We begin with a 65-residue helical minibinder that lays its third helix across the strands of a DUF3630 family protein from Rheinheimera, while its first helix rests against nearby loops.

Here is the target: MSQPLQVTAFHVSTVYVNSGHVKKALAEQIPERLLLTPRVPATFADPFEPLKAWLQNINEFSQIQPEQGADWIQIRFYFQTQPFCLHYEHYSDCYWIDADSQASLVLLSQLAGFIASIEHNHRLSQP

And here is the starting design: NRMRRELFRIIFRMEKYGYISEDEMMDALEELASLETEEDFEDFNEKLSKMRFEGKLARERAKAQ

Structure prediction before any mutation:
């Protein structure tokens, strides 16, 4: 392995977007987006290929459809048959996952747990 | 330390793009200088990531008005 240790690894955080200052019952705490934080901050100007490779190496993700513009990356994928989109935005340097359907939204907690589990297993399998 | 170097660059970028003020940048640099463990650096990286994301959401809400 002569390549740098630049495998994208994420520490997943759950972000609740619809909060005003008035918060109600636990039902209003259903996550709407997953904020991703690379475990090792990216040093490359363009994370497109690393993000694409990260998704492609996960068997549970399918129908991967990468797309990018001048200042953004959007990579659509399916998890448990439901659509999601991994986003990166250059100016904010933010990585996040949106649920592309109501069924996807219900799965966000499970997706977060899954991503956390594969990061743990990935670290255990490295030499 | 590679993590310290990368986080240093991130703090300057955050100020350049208006996510933090110059005073907030100086405070963040001082905090970065005090970090010692890998866990400290990872926690700090997550803190910065959240700050950027909160700023992004605030801008999106302002545009929706």
């Amino acid at each position: 392995m002569s390549q740098p240790l630049q495998v994208t690894a994420f520490h997943v955080s759950t972000v609740y977007v619809n909060s005003g200052h008035v918060k109600k019952a636990l039902a209003e705490q259903i996550p709407e987006r997953l904020l991703l934080t690379p475990r090792v901050p990216a040093t490359f100007a363009d994370p497109f290929e690393p993000l694409k490779a990260w998704l492609q190496n996960i068997n549970e993700f399918s129908q991967i459809q990468p797309e990018q513009g001048a200042d953004w990356i959007q990579i659509r994928f399916y998890f448990q048959t439901q659509p999601f989109c991994l986003h990166y935005e250059h100016y904010s340097d933010c990585y996040w996952i949106d649920a592309d359907s109501q069924a996807s939204l219900v799965l966000l907690s499970q997706l977060a747990g899954f991503i956390a589990s594969i990061e743990h297993n990935h670290r255990l399998s490295q030499p | 330390n590679r993590m310290r170097r990368e986080l240093f660059r991130i703090i300057f970028r955050m100020e350049k793009y208006g996510y933090i003020s110059e005073d907030e940048m100086m405070d963040a640099l001082e905090e970065l200088a005090s970090l010692e463990t890998e866990e400290d650096f990872e926690d700090f990286n997550e803190k910065l990531s959240k700050m950027r994301f909160e700023g992004k959401l605030a801008r999106e809400r302002a545009k929706a008005q």

On the binder's first helix, M3, E6, L7 and I10 gather around target P41. On its third, F53 sits among target V15, R33, L35, C94 and W96, while E42, R52, K56 and E60 form salt bridges with target R39, D93, E89 and R33, respectively. The structures and the effects on binding are all computed predictions, with nothing measured. Each step starts from the best design so far, which we will call the working design.

Our first step, E6→R, leaves predicted binding about the same. The glutamate lies against target P41 and T43, whereas arginine lies against V40 and P41 and hydrogen-bonds to the P41 backbone. Either charge seems acceptable here, and we keep E6.

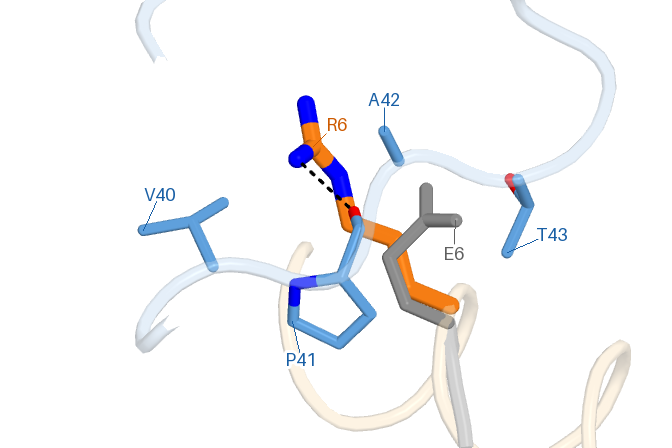
E6→R beside target V40, P41 and T43, with the old side chain gray, the new one orange and target residues blue. Here and below, any dashes link polar atoms that lie close in one sampled model; some don't hold up in repeat predictions, and the text doesn't count them.

Next come R52→P, L57→Y and R61→K, which together are predicted to impair binding severely. Binder R52 had held the backbone of target S92 and D93 as well as the D93 charge, while L57 and R61 only grazed the target. The variant cannot be placed reliably. Proline may disrupt the third helix, but we cannot separate the substitutions.

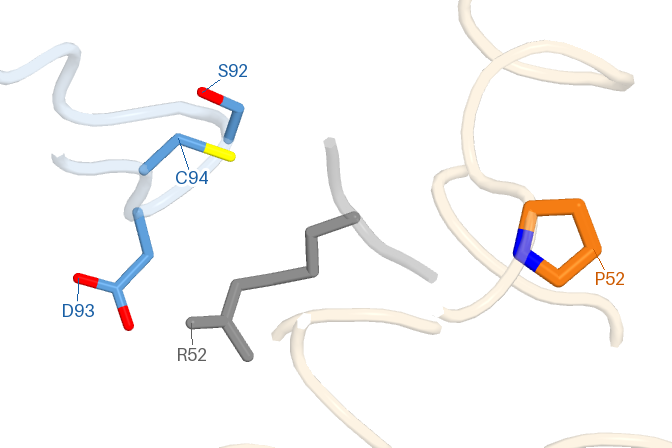
R52→P, laid onto the earlier design's pose, near target S92, D93 and C94.

With R2→M, predicted binding hardly moves. The arginine, at the start of the first helix, only brushes target V40, and methionine finds no lasting partner. Binder E6 also slips off target T43, apparently at little cost.

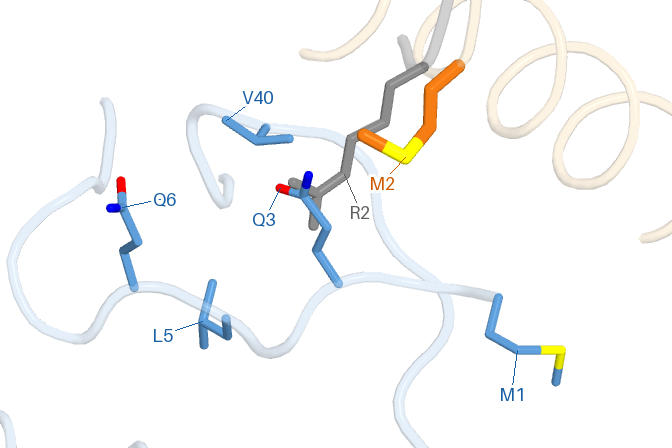
R2→M with target L5, Q6 and V40.

Now take F53→Y, which is predicted to impair binding greatly. Phenylalanine fills a largely nonpolar patch around target V15, L35 and W96, and with tyrosine no dependable pose emerges. The added hydroxyl probably lacks either room or a hydrogen-bond partner.

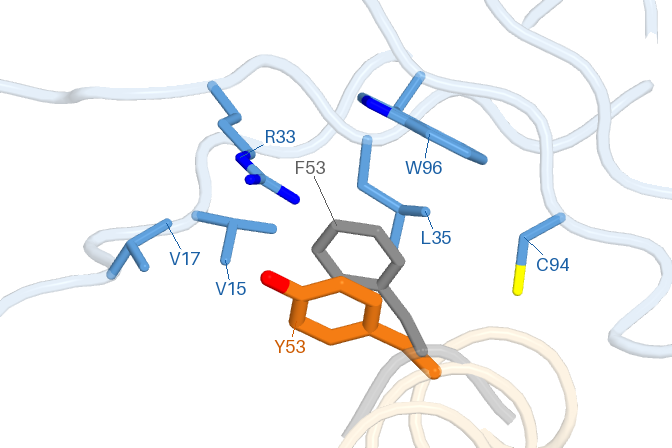
F53→Y, laid onto the earlier design's pose, among target V15, R33, L35, C94 and W96.

For L57→P, the prediction is a large impairment of binding. Leucine only skims target V15 and R33, so proline's failure to keep those contacts explains little. More likely, proline, which has no backbone amide hydrogen, distorts the helix carrying binder F53 and K56.

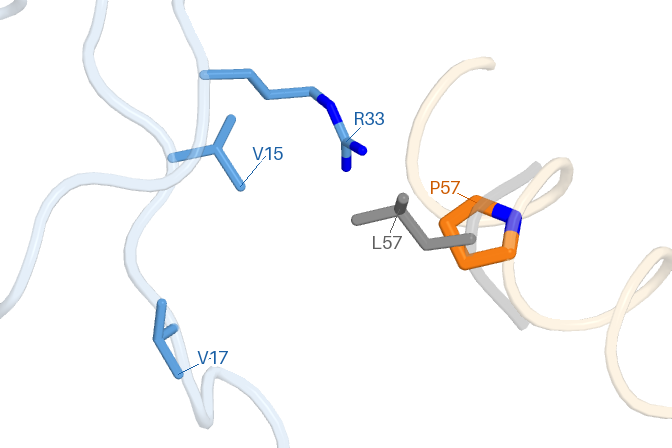
L57→P near target V15, V17 and R33.

F53→L is predicted to impair binding sharply. Leucine still meets target L35 and W96 but gives up V15, R33 and C94. Along the helix, binder S49 loses its hydrogen bond to target T37, and R52 its salt bridge to target D93. Being nonpolar seems insufficient, since the patch appears to need the ring's broad face.

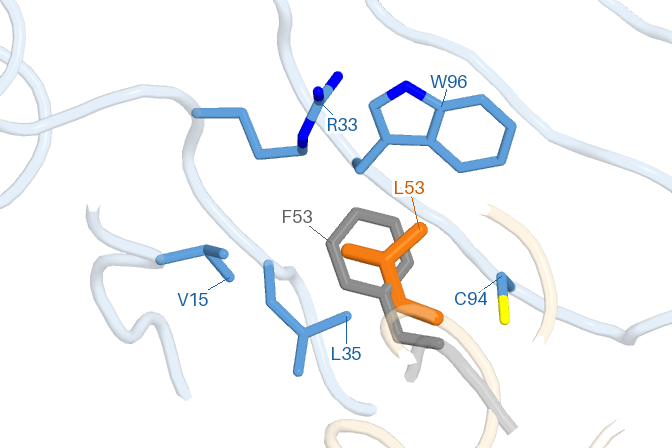
F53→L among target V15, R33, L35, C94 and W96.

Next door, R52→N is expected to impair binding by a wide margin. Asparagine retains the hydrogen bond to the backbone of target S92, but loses the backbone bond, packing and salt bridge at D93. A new bridge from binder E42 to target R123 does not compensate. A short, neutral side chain seems poorly suited to this loop.

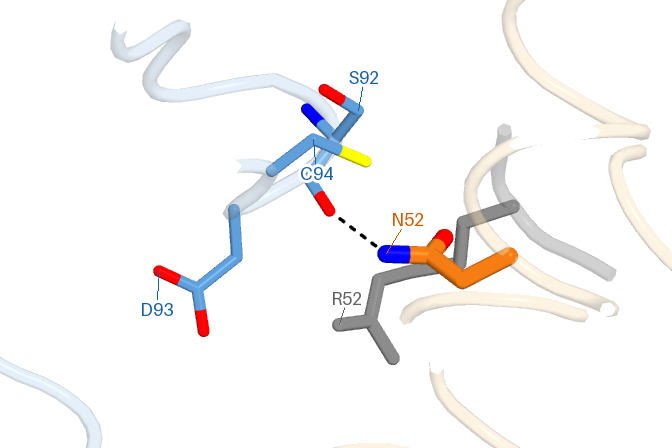
R52→N beside target S92, D93 and C94.

Back on the first helix, L7→I makes no appreciable difference to predicted binding. Both side chains offer target P41 a similar nonpolar surface. Binder E6 trades packing for hydrogen bonds at target T43, and we stay with leucine.

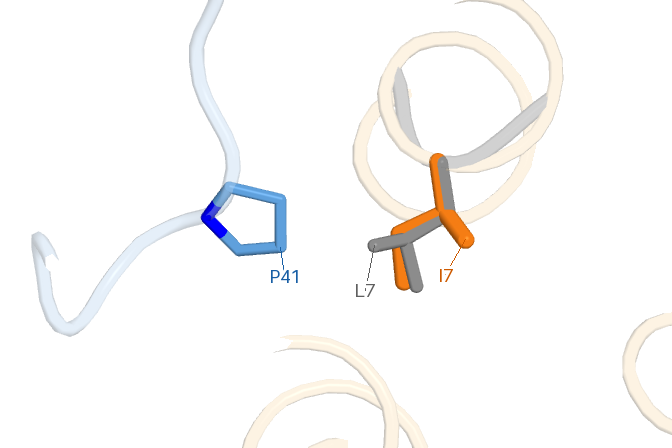
L7→I beside target P41.

The following step combines E6→T, R13→Y and R61→H, and is predicted to impair binding heavily. Beforehand, E6 rests on target P41 and T43, with R13 just reaching target D93 and R61 just reaching target N18. Afterward the binder's placement is uncertain, and these modest contacts do not explain why.

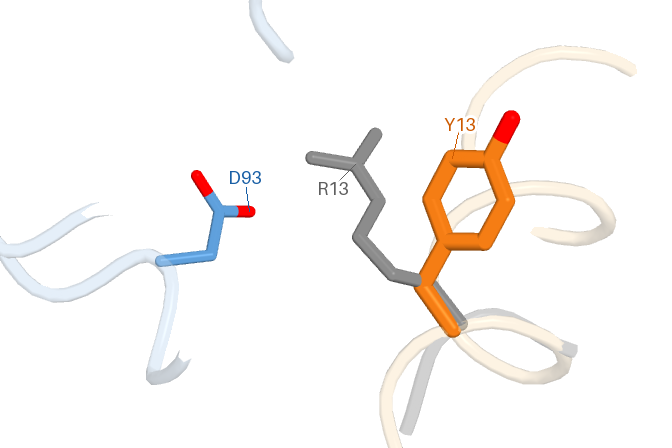
R13→Y, laid onto the earlier design's pose, near target D93.

R2→Y comes out essentially neutral for predicted binding. Where arginine hardly met target V40, tyrosine settles against it and hydrogen-bonds to the backbone of target P41. Extra contact at a helix tip need not make a better design, and R2 stays.

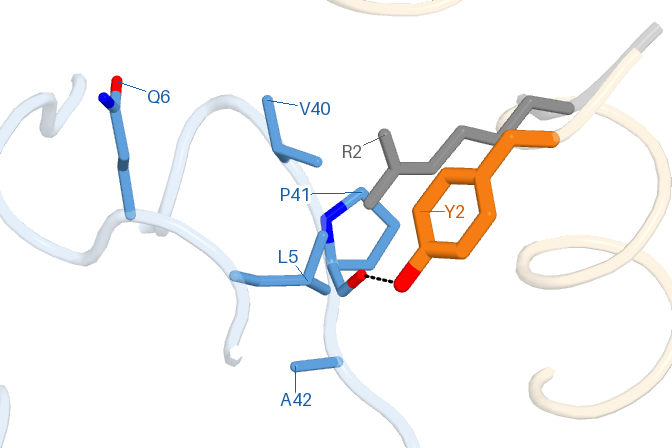
R2→Y with target V40, P41 and A42.

On the third helix, E46→T is predicted to impair binding. Glutamate leans on target H11 and hydrogen-bonds to target S13, while threonine makes only glancing contact with H11 and T37. It is probably too small to cover this part of the strand.

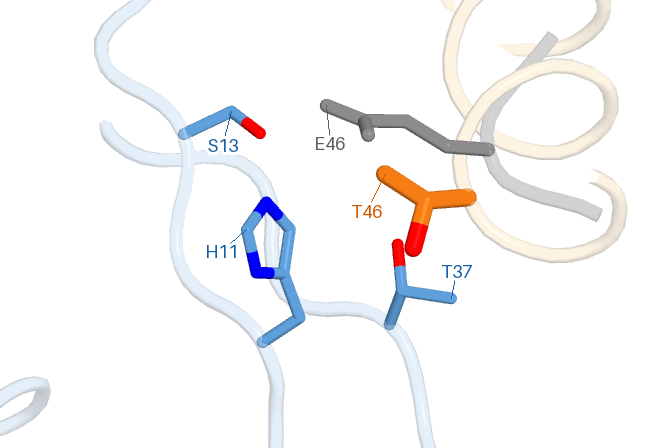
E46→T facing target H11, S13 and T37.

Predicted binding is also impaired by E60→V. Near the end of the third helix, glutamate pairs with target R33, whereas valine has no charge and makes no persistent contact. The lost salt bridge is the likely cost.

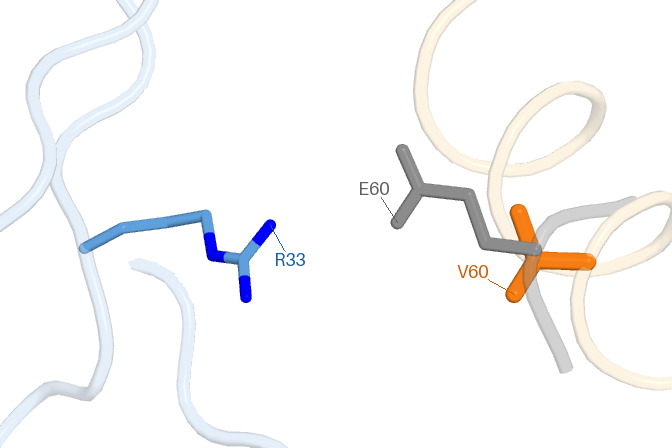
E60→V near target R33.

Then we have K50→E, which is predicted to improve binding. Old and new side chains both lie against target L35, and binder E6 leaves target T43, so the contacts offer no clear reason. Perhaps a negative charge suits the neighborhood of target R33. The working design now carries E50.

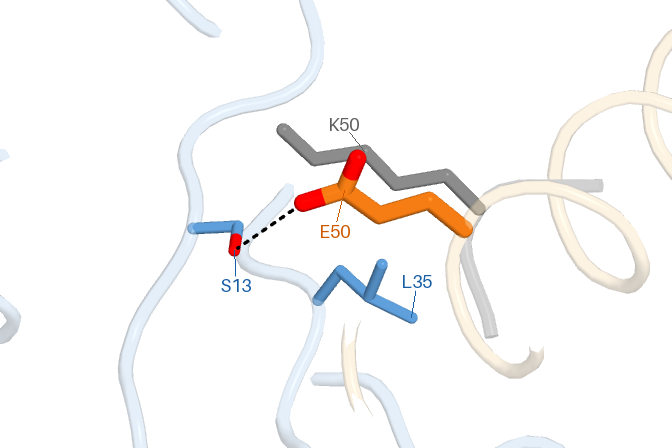
K50→E beside target S13 and L35.

From there, E42→L, R52→N and K56→E are predicted to impair binding drastically. They remove the binder's charged partners for target R39, D93 and E89, and no trustworthy pose remains. Glutamate at 56 could repel target E89, though R52→N was already very costly alone.

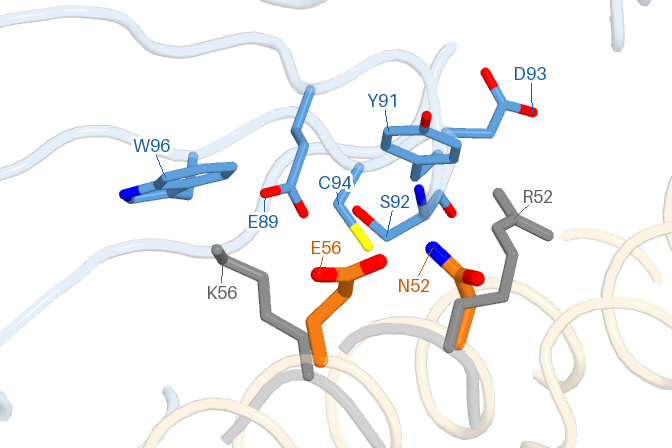
K56→E and R52→N, laid onto the earlier design's pose, near target E89, S92, D93 and W96.

Together, E42→Q, E46→S and L57→Q are expected to impair binding. Binder Q42 still touches target R39 but cannot form the salt bridge, S46 nearly loses target H11, and position 57 remains marginal. The serine echoes what we saw with threonine, although no substitution is isolated here.

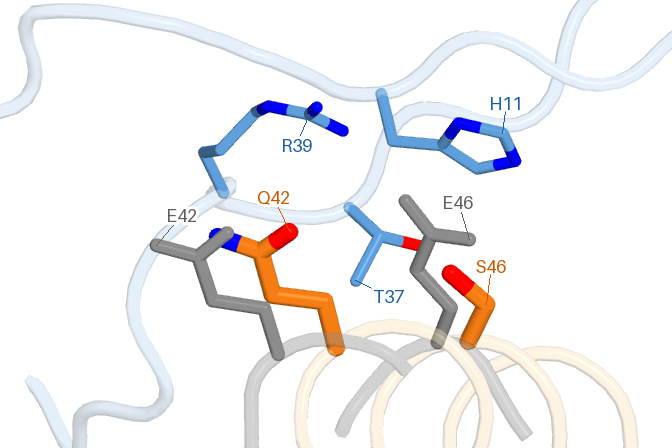
E42→Q and E46→S with target H11, T37 and R39.

With R13→H, E38→M and R61→H, predicted binding is strongly impaired. In the current working design, R13 rests on target F44 and hydrogen-bonds to the backbone of target H90, R61 meets target G20, and E38 has no stable partner. The variant has no reliable placement. Losing the arginines may matter, but neither is ever changed alone.

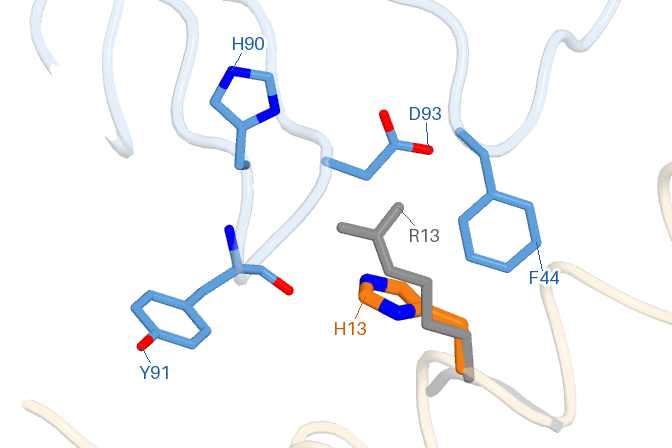
R13→H, laid onto the earlier design's pose, near target F44, H90, Y91 and D93.

Now consider Y17→K, E46→I and R52→K, a combination predicted to improve binding. On the first helix, K17 keeps tyrosine's contact with target Y91 and adds a hydrogen bond to its backbone. Binder I46 preserves the packing against target H11. K52 keeps the backbone bonds to target S92 and D93, gives up the D93 salt bridge and packing, and settles against target C94.

Elsewhere, binder N45 gains a hydrogen bond to the backbone of target R39, E50 meets target S13, and K56 meets target S92, while Y19 leaves target Y91. Lysine's long, flexible chain plausibly suits the loop's backbone carbonyls, but the credit belongs to the set, and all three substitutions are kept.

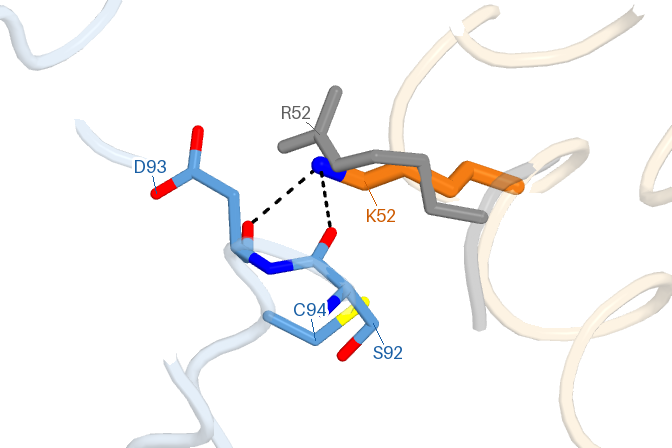
R52→K beside target S92, D93 and C94.

That gives us the best design overall, carrying Y17→K, E46→I, K50→E and R52→K. Its interface is confidently modelled, and it is predicted to bind far better than the start.

Here is its sequence: NRMRRELFRIIFRMEKKGYISEDEMMDALEELASLETEEDFEDFNIKLSEMKFEGKLARERAKAQ

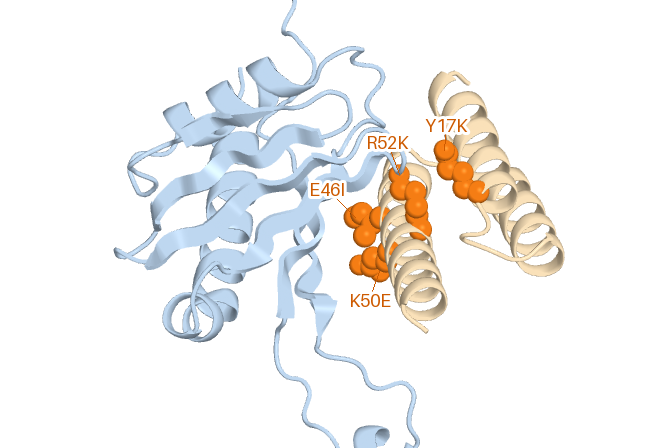
The whole final complex, with the target pale blue, the binder pale orange and side chains that differ from the start as orange spheres.

So what does this target want from a binder? The predictions favor an unbroken third helix with phenylalanine at 53, covering target V15, L35, C94 and W96. At 52 they favor a long, positive side chain that reaches the backbone of target S92 and D93, and the salt bridge there appears dispensable. They prefer glutamate to lysine at 50, and enough bulk at 46, as in isoleucine or glutamate, to meet target H11.

Around that center, the favored design pairs E42 with target R39 and K56 with target E89, draws hydrogen bonds from K17, N45 and S49, and surrounds target P41 with nonpolar M3, L7 and I10. Glutamate beats valine at 60 in the starting design, although in the final model it no longer bridges to target R33 and sits near the like charge of target E89. Binder positions 2, 6 and 7 tolerate the single substitutions tried without gaining from them. The predictions argue against proline in the third helix, tyrosine or leucine at 53, asparagine at 52, and small polar side chains at 46.